Our target is a DUF38 domain-containing protein from the nematode Caenorhabditis nigoni. The site combines an exposed β-strand edge with neighboring helices and loops, and the binder is a 70-residue miniprotein.

Here is the target sequence: MSSMNEMPELVLENIIGFLDFRTVYWKDYQLLNDPFVHTLPLRMSNVSKKLNRKIKAKLLTVRMESQSEIMSILSFMEPETLEKIEFLAMDEEMEIEINEIVKTEQWRRAKKLYCTFDVSNLNVEDVSHFPEVNIPVLSISASDLDYLRKTYIRSFNFKSSWLKVRKFKDKRELSNYWGPSFYHRPYSFWYFRMKNSKENILRIMIKRYRRTDIFFQIIQLEDVPTRAIIQGYQES

And here is the starting binder: SSSGTRTRTRTRYIPIVLIIDAEDLSLLLGIDDDDDDVRYKTLDIRLTRITTTTNGTKTTLYNLPISISN

Modelled complex:
Amino acid sequence: MSSMNEMPELVLENIIGFLDFRTVYWKDYQLLNDPFVHTLPLRMSNVSKKLNRKIKAKLLTVRMESQSEIMSILSFMEPETLEKIEFLAMDEEMEIEINEIVKTEQWRRAKKLYCTFDVSNLNVEDVSHFPEVNIPVLSISASDLDYLRKTYIRSFNFKSSWLKVRKFKDKRELSNYWGPSFYHRPYSFWYFRMKNSKENILRIMIKRYRRTDIFFQIIQLEDVPTRAIIQGYQES
Amino acid sequence: SSSGTRTRTRTRYIPIVLIIDAEDLSLLLGIDDDDDDVRYKTLDIRLTRITTTTNGTKTTLYNLPISISN
Repeated sequence: MSSMNEMPELVLENIIGFLDFRTVYWKDYQLLNDPFVHTLPLRMSNVSKKLNRKIKAKLLTVRMESQSEIMSILSFMEPETLEKIEFLAMDEEMEIEINEIVKTEQWRRAKKLYCTFDVSNLNVEDVSHFPEVNIPVLSISASDLDYLRKTYIRSFNFKSSWLKVRKFKDKRELSNYWGPSFYHRPYSFWYFRMKNSKENILRIMIKRYRRTDIFFQIIQLEDVPTRAIIQGYQES
Repeated sequence: SSSGTRTRTRTRYIPIVLIIDAEDLSLLLGIDDDDDDVRYKTLDIRLTRITTTTNGTKTTLYNLPISISN
């Protein structure tokens, strides 16, 4: 379905340009009474007040520089409708804290998280509830990875988690937690039985290149290599 | 001293994409869309902040190109 990019963009650009030539303050915009010129958060606030509810969106993608900017849009999304959240980096190797974002109902209820900036001070407990995750992180410990493994093997709705780790130092310690990997260059694999399924297996893949890719994925039992060891789920 | 004008321009792009309820979108944009066949539409907003400095004086303009698609 084609869009009317050229038509709506040109109309709004002309209106905003005219009204913005002299001022950046919201008060001046209200005095001009421009029906097309408002920041998106203000428009969302007005719509939300008129409807007496939050805005129904299935997907939110934002490219922002700060947690507060992300929150100014995210907070207006109806949590029950929002399925996927995408946070895009403004700059290469950008780092953002998410300690307030993780407390929102939008975060707690979303099904899919995609992020392209490094998450500062990641607490794996804050991302372990998502059925699907794809995020860069600065670092992660073997104990954090084992926490995720234990969480995922008990989950009814987990599908995949892709962590792109800048600095991963714990490969030796990981062998202490999970034993030897099934190695198929350049990949290392581990396979674990699920608590709630006899047909599904949690596969954990690690590939080291520039970043260490750590990929948790649910696969079918018949897709496990014949020579691979499938470990039982041990609660402790 | 110079009679020339010194101008610097900085441009920032803040893209926002929503797959949003068509009725909520109509309210958000103030348009009267009566297409009953589509419940969700893609709103692609490229908010552009243009800061121009001319001889030490700063002027900020916002450009808000919008694209709507099914």

At the outset, the binder's first strand pairs with the target's backbone from Lys56 to Arg63, while its helix rests against target Leu40, Met44, Val47 and Leu51. Every swap is made in the binder and judged against the running best. All the structures and binding effects are computed, and none has been tested at the bench.

## Trial 1: Positions 19, 21 and 29

We begin with Ile19 to Leu, Asp21 to Lys and Leu29 to Ile. Together they are predicted to diminish binding sharply. Originally, Ile19 pairs with the backbone of target Lys58 and Leu59, Asp21 pairs with target Lys56, and Leu29 grazes target Arg43. The variant has no reliable placement. Adding a lysine beside the target's lysines may cause repulsion, but we cannot single out a swap. We keep the starting design.

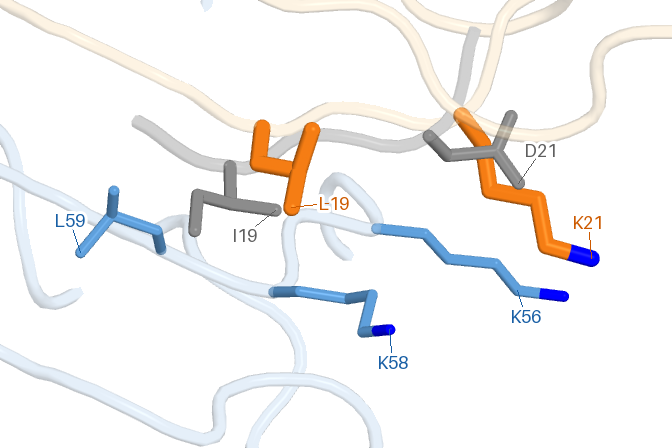
Ile19 to Leu and Asp21 to Lys near target Lys56, Lys58 and Leu59, with old side chains gray, new ones orange and target residues blue. Here and below, any dashes link polar atoms that lie close in one sampled model; only those that persist from model to model count as bonds in the text.

## Trial 2: Position 62

Next comes Tyr62 to Glu, which leaves predicted binding essentially unchanged. The tyrosine only brushes target Tyr29, and the glutamate finds no lasting partner as the binder shifts. There seems little to lose here, and the starting design stays.

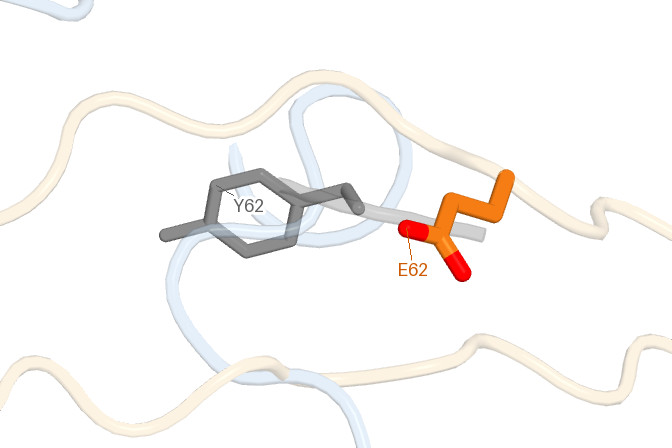
Tyr62 to Glu, with the old binder overlaid on the new pose and no target residue near enough to show.

## Trial 3: Positions 13, 15 and 40

Now take Tyr13 to Asn, Pro15 to Tyr and Tyr40 to Trp. This set is predicted to boost binding greatly. Position 13 skims target Arg63 and Met90 both before and after. Tyr15 keeps the backbone hydrogen bond to target Arg63, and its ring lies against target Thr61 and Leu88. Trp40 retains contact with target Lys58 and Thr81 and also reaches Ala57. The binder repositions, and its Arg49 forms a salt bridge with target Glu69.

Proline lacks a backbone NH and fits poorly in a regular strand, so replacing it may help, as may the larger aromatic surfaces. We cannot divide the credit, and all three swaps enter the running best.

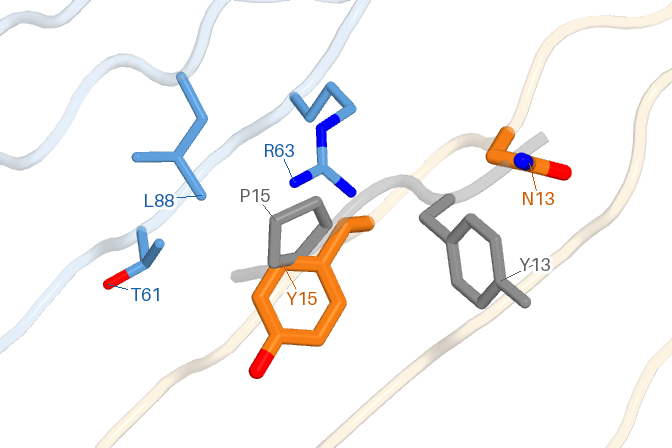
Pro15 to Tyr and Tyr13 to Asn, with target Thr61, Arg63 and Leu88.

## Trial 4: Position 62

On this background we try Tyr62 to Glu, and predicted binding holds level. The tyrosine now rests on target Pro35, while the glutamate makes no persistent contact in an altered pose. Aromatic rings often stack well on proline, but this pairing appears dispensable. The swap is not kept.

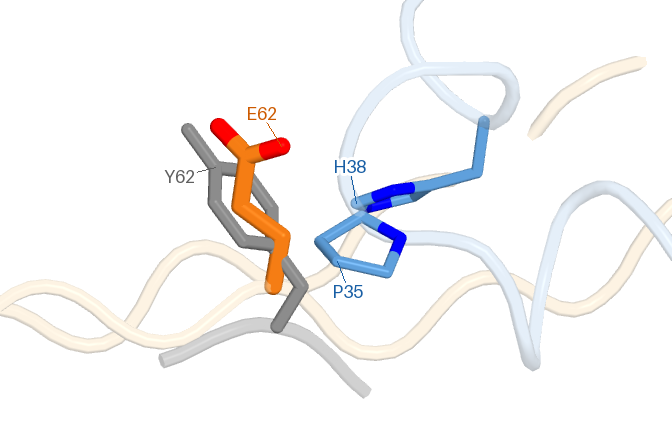
Tyr62 to Glu beside target Pro35 and His38.

## Trial 5: Positions 30, 62 and 64

Here we combine Gly30 to Ile, Tyr62 to Glu and Leu64 to Val. The combination is predicted to diminish binding severely. Of the original residues, only Tyr62 has a steady partner, target Pro35, and the variant cannot be placed with confidence. Since Glu62 alone is tolerated, that lost contact hardly explains the result. The running best stands.

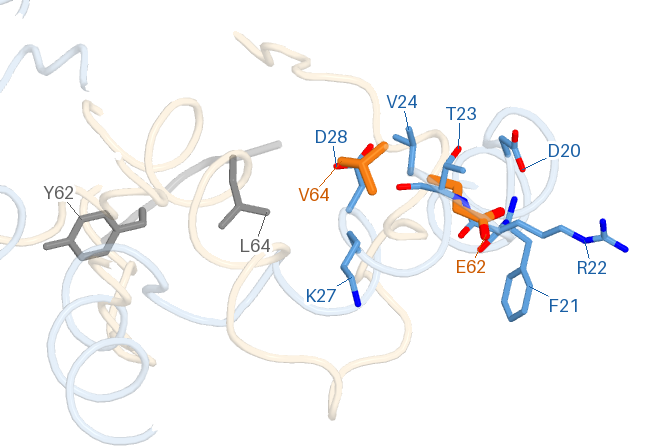
Leu64 to Val and Tyr62 to Glu, overlaid on the earlier design's pose, with target residues including Phe21, Val24 and Lys27.

## Trial 6: Position 65

A single swap, Pro65 to Asn, is predicted to boost binding. The proline has no stable contact, and the asparagine only grazes target Trp26, Lys27 and Asp28. So look at what happens around it as the pose adjusts. Binder Leu64 now packs against target Phe36 and makes a backbone hydrogen bond to target Tyr29. Binder Tyr15 adds packing on target Arg63, although binder Arg49 loses target Glu69.

Removing proline's constraint plausibly lets this third strand settle against the target. Asn65 joins the running best.

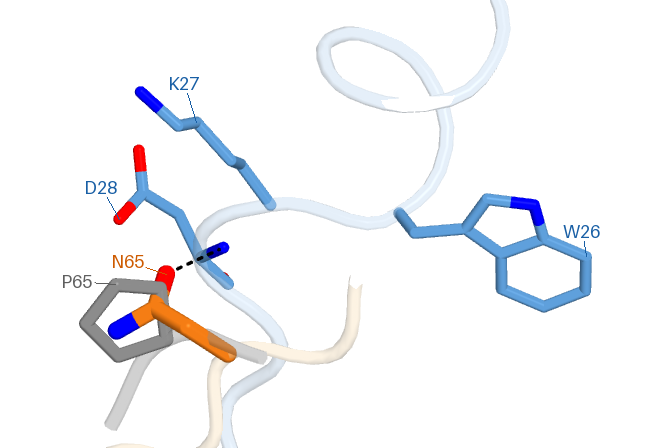
Pro65 to Asn near target Trp26, Lys27 and Asp28.

## Trial 7: Position 64

With Leu64 to Val, we see no real change in predicted binding. The shorter side chain gives up target Tyr29 and Phe36, and just skirts Val24 and Tyr25. In the shifted pose, binder Ile14 leaves target Val37, but binder Leu47 picks up Phe36, which may compensate. We retain leucine.

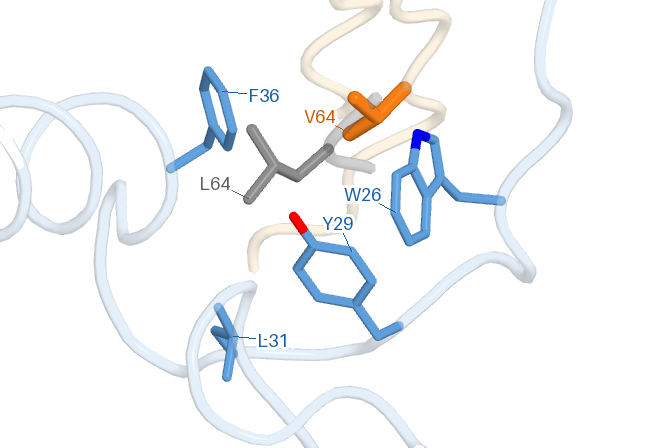
Leu64 to Val, with target Trp26, Tyr29, Leu31 and Phe36.

## Trial 8: Position 62

We return to Tyr62 to Glu, now alongside Asn65, and the predicted effect is negligible. Packing on target Pro35 gives way to glancing contact with Pro35 and Phe36. The binder moves, and its Ile14 loses target Val37. Once more the ring seems optional, though replacing it gains nothing, so it stays.

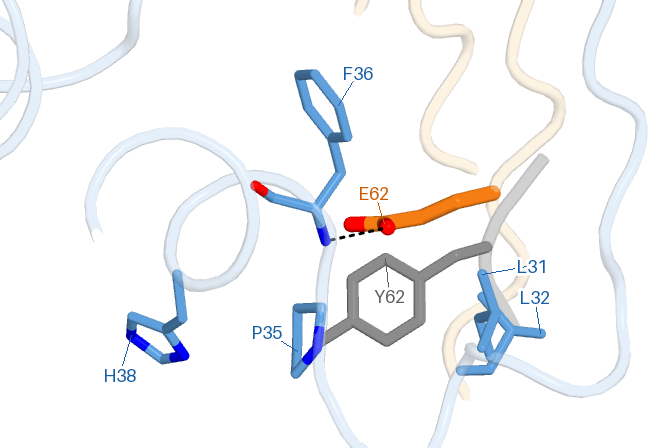
Tyr62 to Glu among target Leu32, Pro35, Phe36 and His38.

## Trial 9: Position 28

Moving to the helix, Leu28 to Asn is predicted to diminish binding. Leucine nestles among target Leu40, Arg43, Met44 and Val47, and its backbone hydrogen-bonds to Arg43. Asparagine instead touches and hydrogen-bonds to target Arg53. The binder shifts and picks up contacts elsewhere, but its first strand loses packing on target Val37 and Thr61. A short polar side chain probably cannot fill the largely oily hollow that leucine occupies. We keep Leu28.

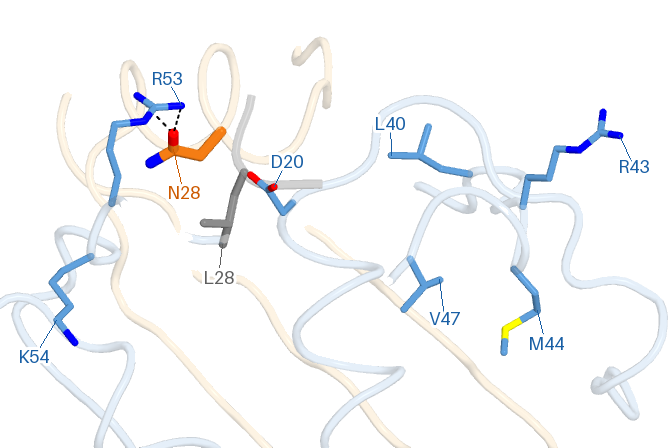
Leu28 to Asn, with target Leu40, Arg43, Met44, Val47 and Arg53.

## Trial 10: Positions 17, 30 and 54

Consider Val17 to Lys, Gly30 to Ile and Thr54 to Ile. Predicted binding stays about where it is. Lys17 preserves the backbone hydrogen bond to target Thr61, while its packing moves from Thr61 to Leu59. Positions 30 and 54 have no steady partners either way, and binder Ile16 gains target Leu40. Strand pairing uses main-chain atoms, which may explain why such a different side chain is accepted at 17. None of these swaps is carried forward.

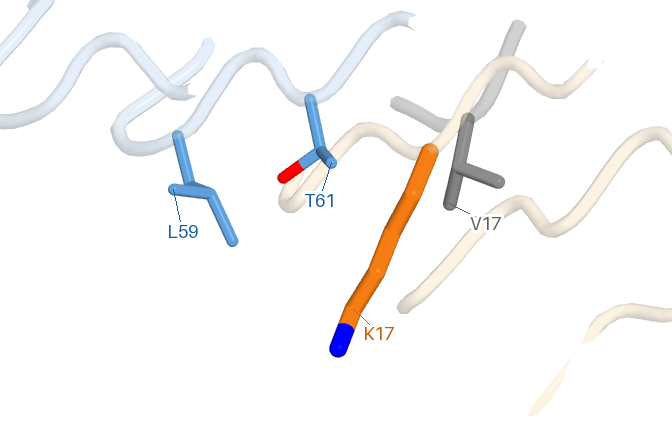
Val17 to Lys beside target Leu59 and Thr61.

## Trial 11: Position 45

In the second strand, Ile45 to Gln is predicted to diminish binding substantially. Isoleucine lies against target Phe36, whereas glutamine holds no lasting contact. As the binder moves, its Arg12 loses target Met90 and the salt bridge to Asp91, and its Trp40 loses target Ala57. Binder Leu61 does gain target Lys58. A hydrophobic residue at 45 may help hold the whole arrangement in place, and isoleucine remains.

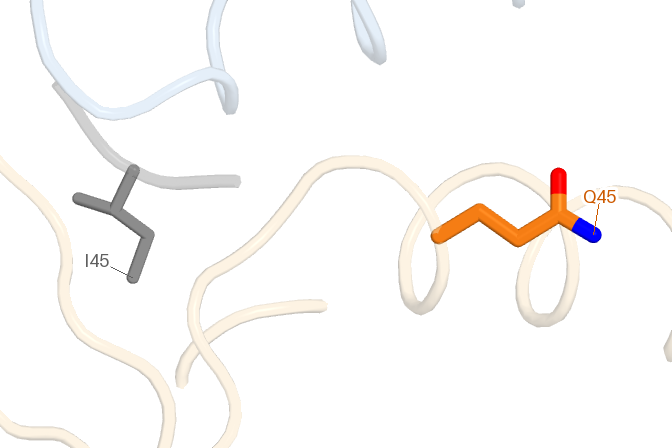
Ile45 to Gln, with the old binder overlaid on the new pose and no target residue within view.

## Trial 12: Position 60

Thr60 to Ile makes little difference to predicted binding. Threonine lightly touches target Leu32, and isoleucine, in a shifted pose, brushes target Lys27, Asp28 and Tyr29. Binder Tyr15 also loses its packing on target Arg63. The extra hydrophobic surface apparently finds nowhere to bury itself, and we leave the swap behind.

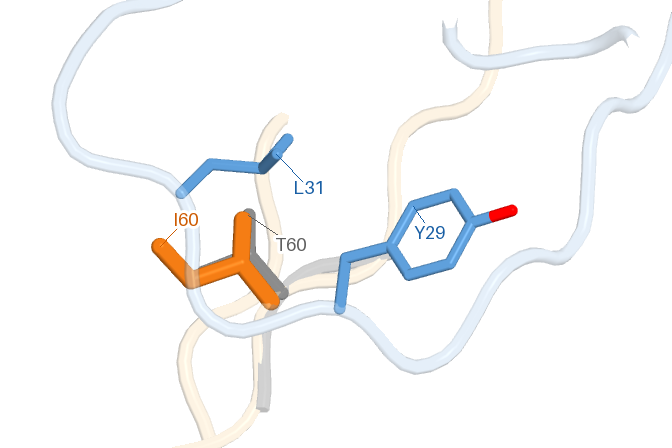
Ile60 replacing Thr60 near target Tyr29 and Leu31, with the old binder overlaid on the new pose.

## Trial 13: Position 50

What about Ile50 to Thr? It is predicted to be neutral for binding. Neither residue engages the target consistently, and both are β-branched and comfortable in a strand. The running best is unchanged.

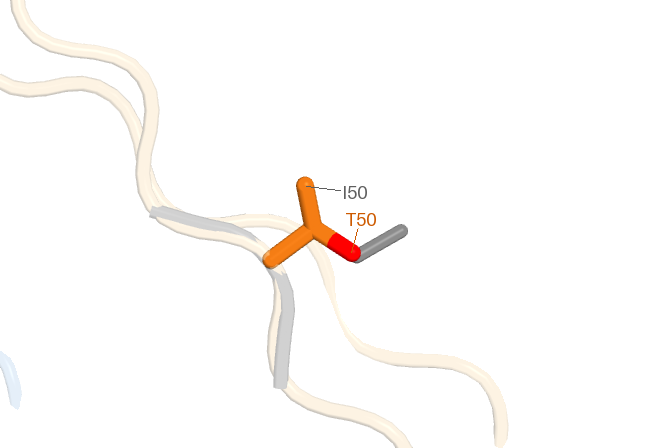
Ile50 to Thr, with the old binder overlaid on the new pose and no target residue close enough to draw.

## Trial 14: Positions 17, 30 and 62

Now Val17 to Lys, Gly30 to Ile and Tyr62 to Glu come together, and predicted binding is much the same. Lys17 again keeps its backbone bond to target Thr61 and leans on Leu59. Position 30 stays out of contact, and Glu62 lets go of target Pro35. With the pose shifting, binder Ile16 gains target Leu40, while binder Ile14 and Arg49 lose target Val37 and Glu65, respectively.

Notice that each swap from trial 5 has now been tolerated in another setting. That earlier drop may depend on the full combination, or on the Pro65 background. We adopt nothing here.

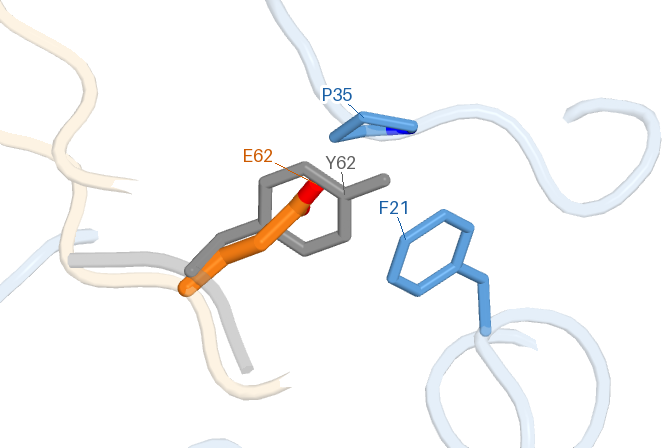
Tyr62 to Glu, with target Phe21 and Pro35 and the old binder overlaid on the new pose.

## Trial 15: Positions 15, 28 and 31

This trial brings Tyr15 to Leu, Leu28 to Arg and Ile31 to Glu. Overall, binding is predicted to hold steady. Leu15 keeps the backbone bond and packing with target Arg63 but gives up Thr61 and Leu88. In a new pose, Arg28 leaves the hollow for target Leu19 and Ile55. It forms a salt bridge with target Asp20 and hydrogen-bonds to the backbone of target Phe21, Arg22 and Lys54, though it also approaches the like charge of Arg53. Position 31, previously unengaged, forms a salt bridge with target Lys27.

These new polar contacts may offset the lost packing, so leucine is not the only workable option at 28. Still, the running best stays.

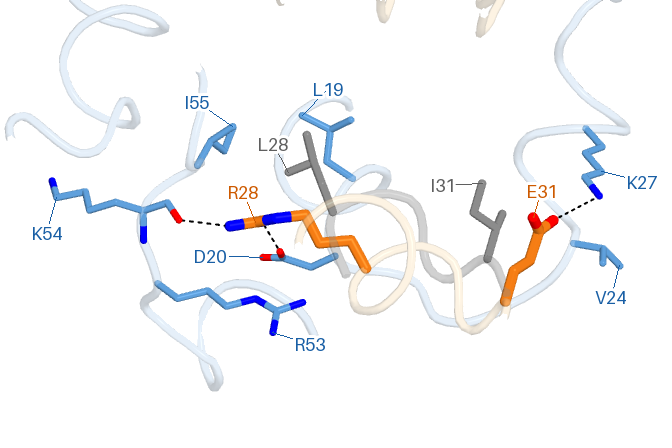
Leu28 to Arg and Ile31 to Glu, with target Leu19, Asp20, Lys27, Arg53 and Ile55 and the old binder overlaid on the new pose.

## Trial 16: Positions 28, 65 and 67

Taken together, Leu28 to Gly, Asn65 to Asp and Ser67 to Glu are predicted to diminish binding. Glycine has no side chain to fill the hollow and only skims target Val47, Lys50 and Leu51. Positions 65 and 67 lose their faint contacts around target Trp26. As the binder shifts, its Leu27 leaves target Val47, and its Leu47 and Tyr62 replace Ile45 and Ile66 on target Phe36. The emptied hollow is a plausible cause, but the added negative charges could matter too. We keep none of them.

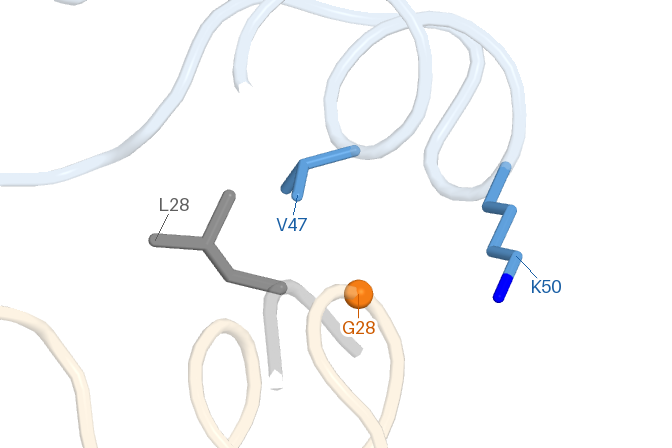
Leu28 to Gly near target Val47 and Lys50, with the old binder overlaid on the new pose.

## Trial 17: Positions 17, 45 and 64

Here the swaps are Val17 to Met, Ile45 to Trp and Leu64 to Met. Predicted binding neither rises nor falls appreciably. Met17 keeps its contacts with target Thr61 and adds Leu59. Trp45 moves from target Phe36 to Thr39 and Leu40, while Met64 holds Phe36 but loses Tyr29. The pose changes, with binder Ile16 and Leu47 gaining packing and Tyr62 and Ile66 losing it. Unlike glutamine, tryptophan keeps position 45 engaged, which suggests that hydrophobic character matters more than exact shape. These swaps are not retained.

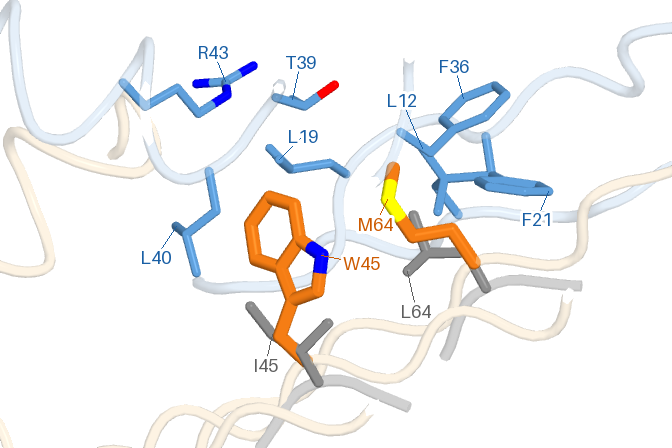
Leu64 to Met and Ile45 to Trp, with target Phe36, Thr39 and Leu40 and the old binder overlaid on the new pose.

## What this target wants

The best design overall comes from trial 6 and carries Tyr13 to Asn, Pro15 to Tyr, Tyr40 to Trp and Pro65 to Asn. It is predicted to bind far better than the start, with a confidently modeled interface.

Here is its sequence: SSSGTRTRTRTRNIYIVLIIDAEDLSLLLGIDDDDDDVRWKTLDIRLTRITTTTNGTKTTLYNLNISISN

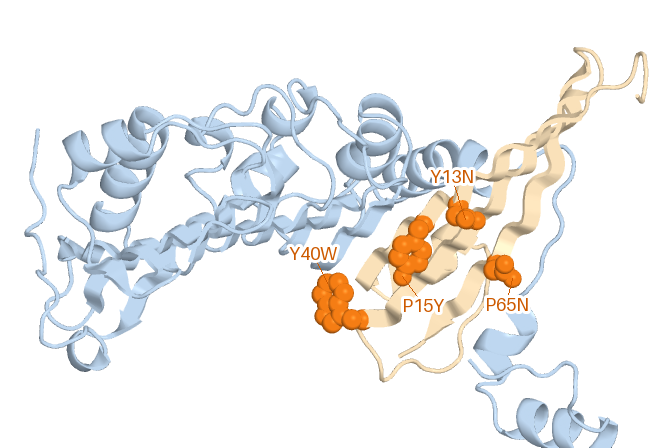
The whole final complex, with the target pale blue, the binder pale orange and side chains that differ from the start as orange spheres.

The predictions favor a binder strand that pairs with target Lys56 through Arg63, using the backbone at positions 15, 17, 19 and 21. Hydrophobic binder residues at 14, 16, 18 and 20 pack alongside, while 17 accepts varied side chains. Binder Tyr15 and Trp40 supply broad aromatic surfaces, although their benefit is seen only as part of a set. Binder Arg12, Asp24 and Arg49 complement target Asp91, Arg53 and Glu65.

The models also favor leucine at binder position 28, against target Leu40, Met44 and Val47, or possibly a long residue that finds other partners. They favor a hydrophobic side chain at 45, hydrophobic cover for target Phe36, and asparagine over proline at 65. Binder positions 50, 60 and 62 look more forgiving. What they argue against is a small or short polar residue at 28, glutamine at 45, and assuming that swaps tolerated separately will be tolerated together.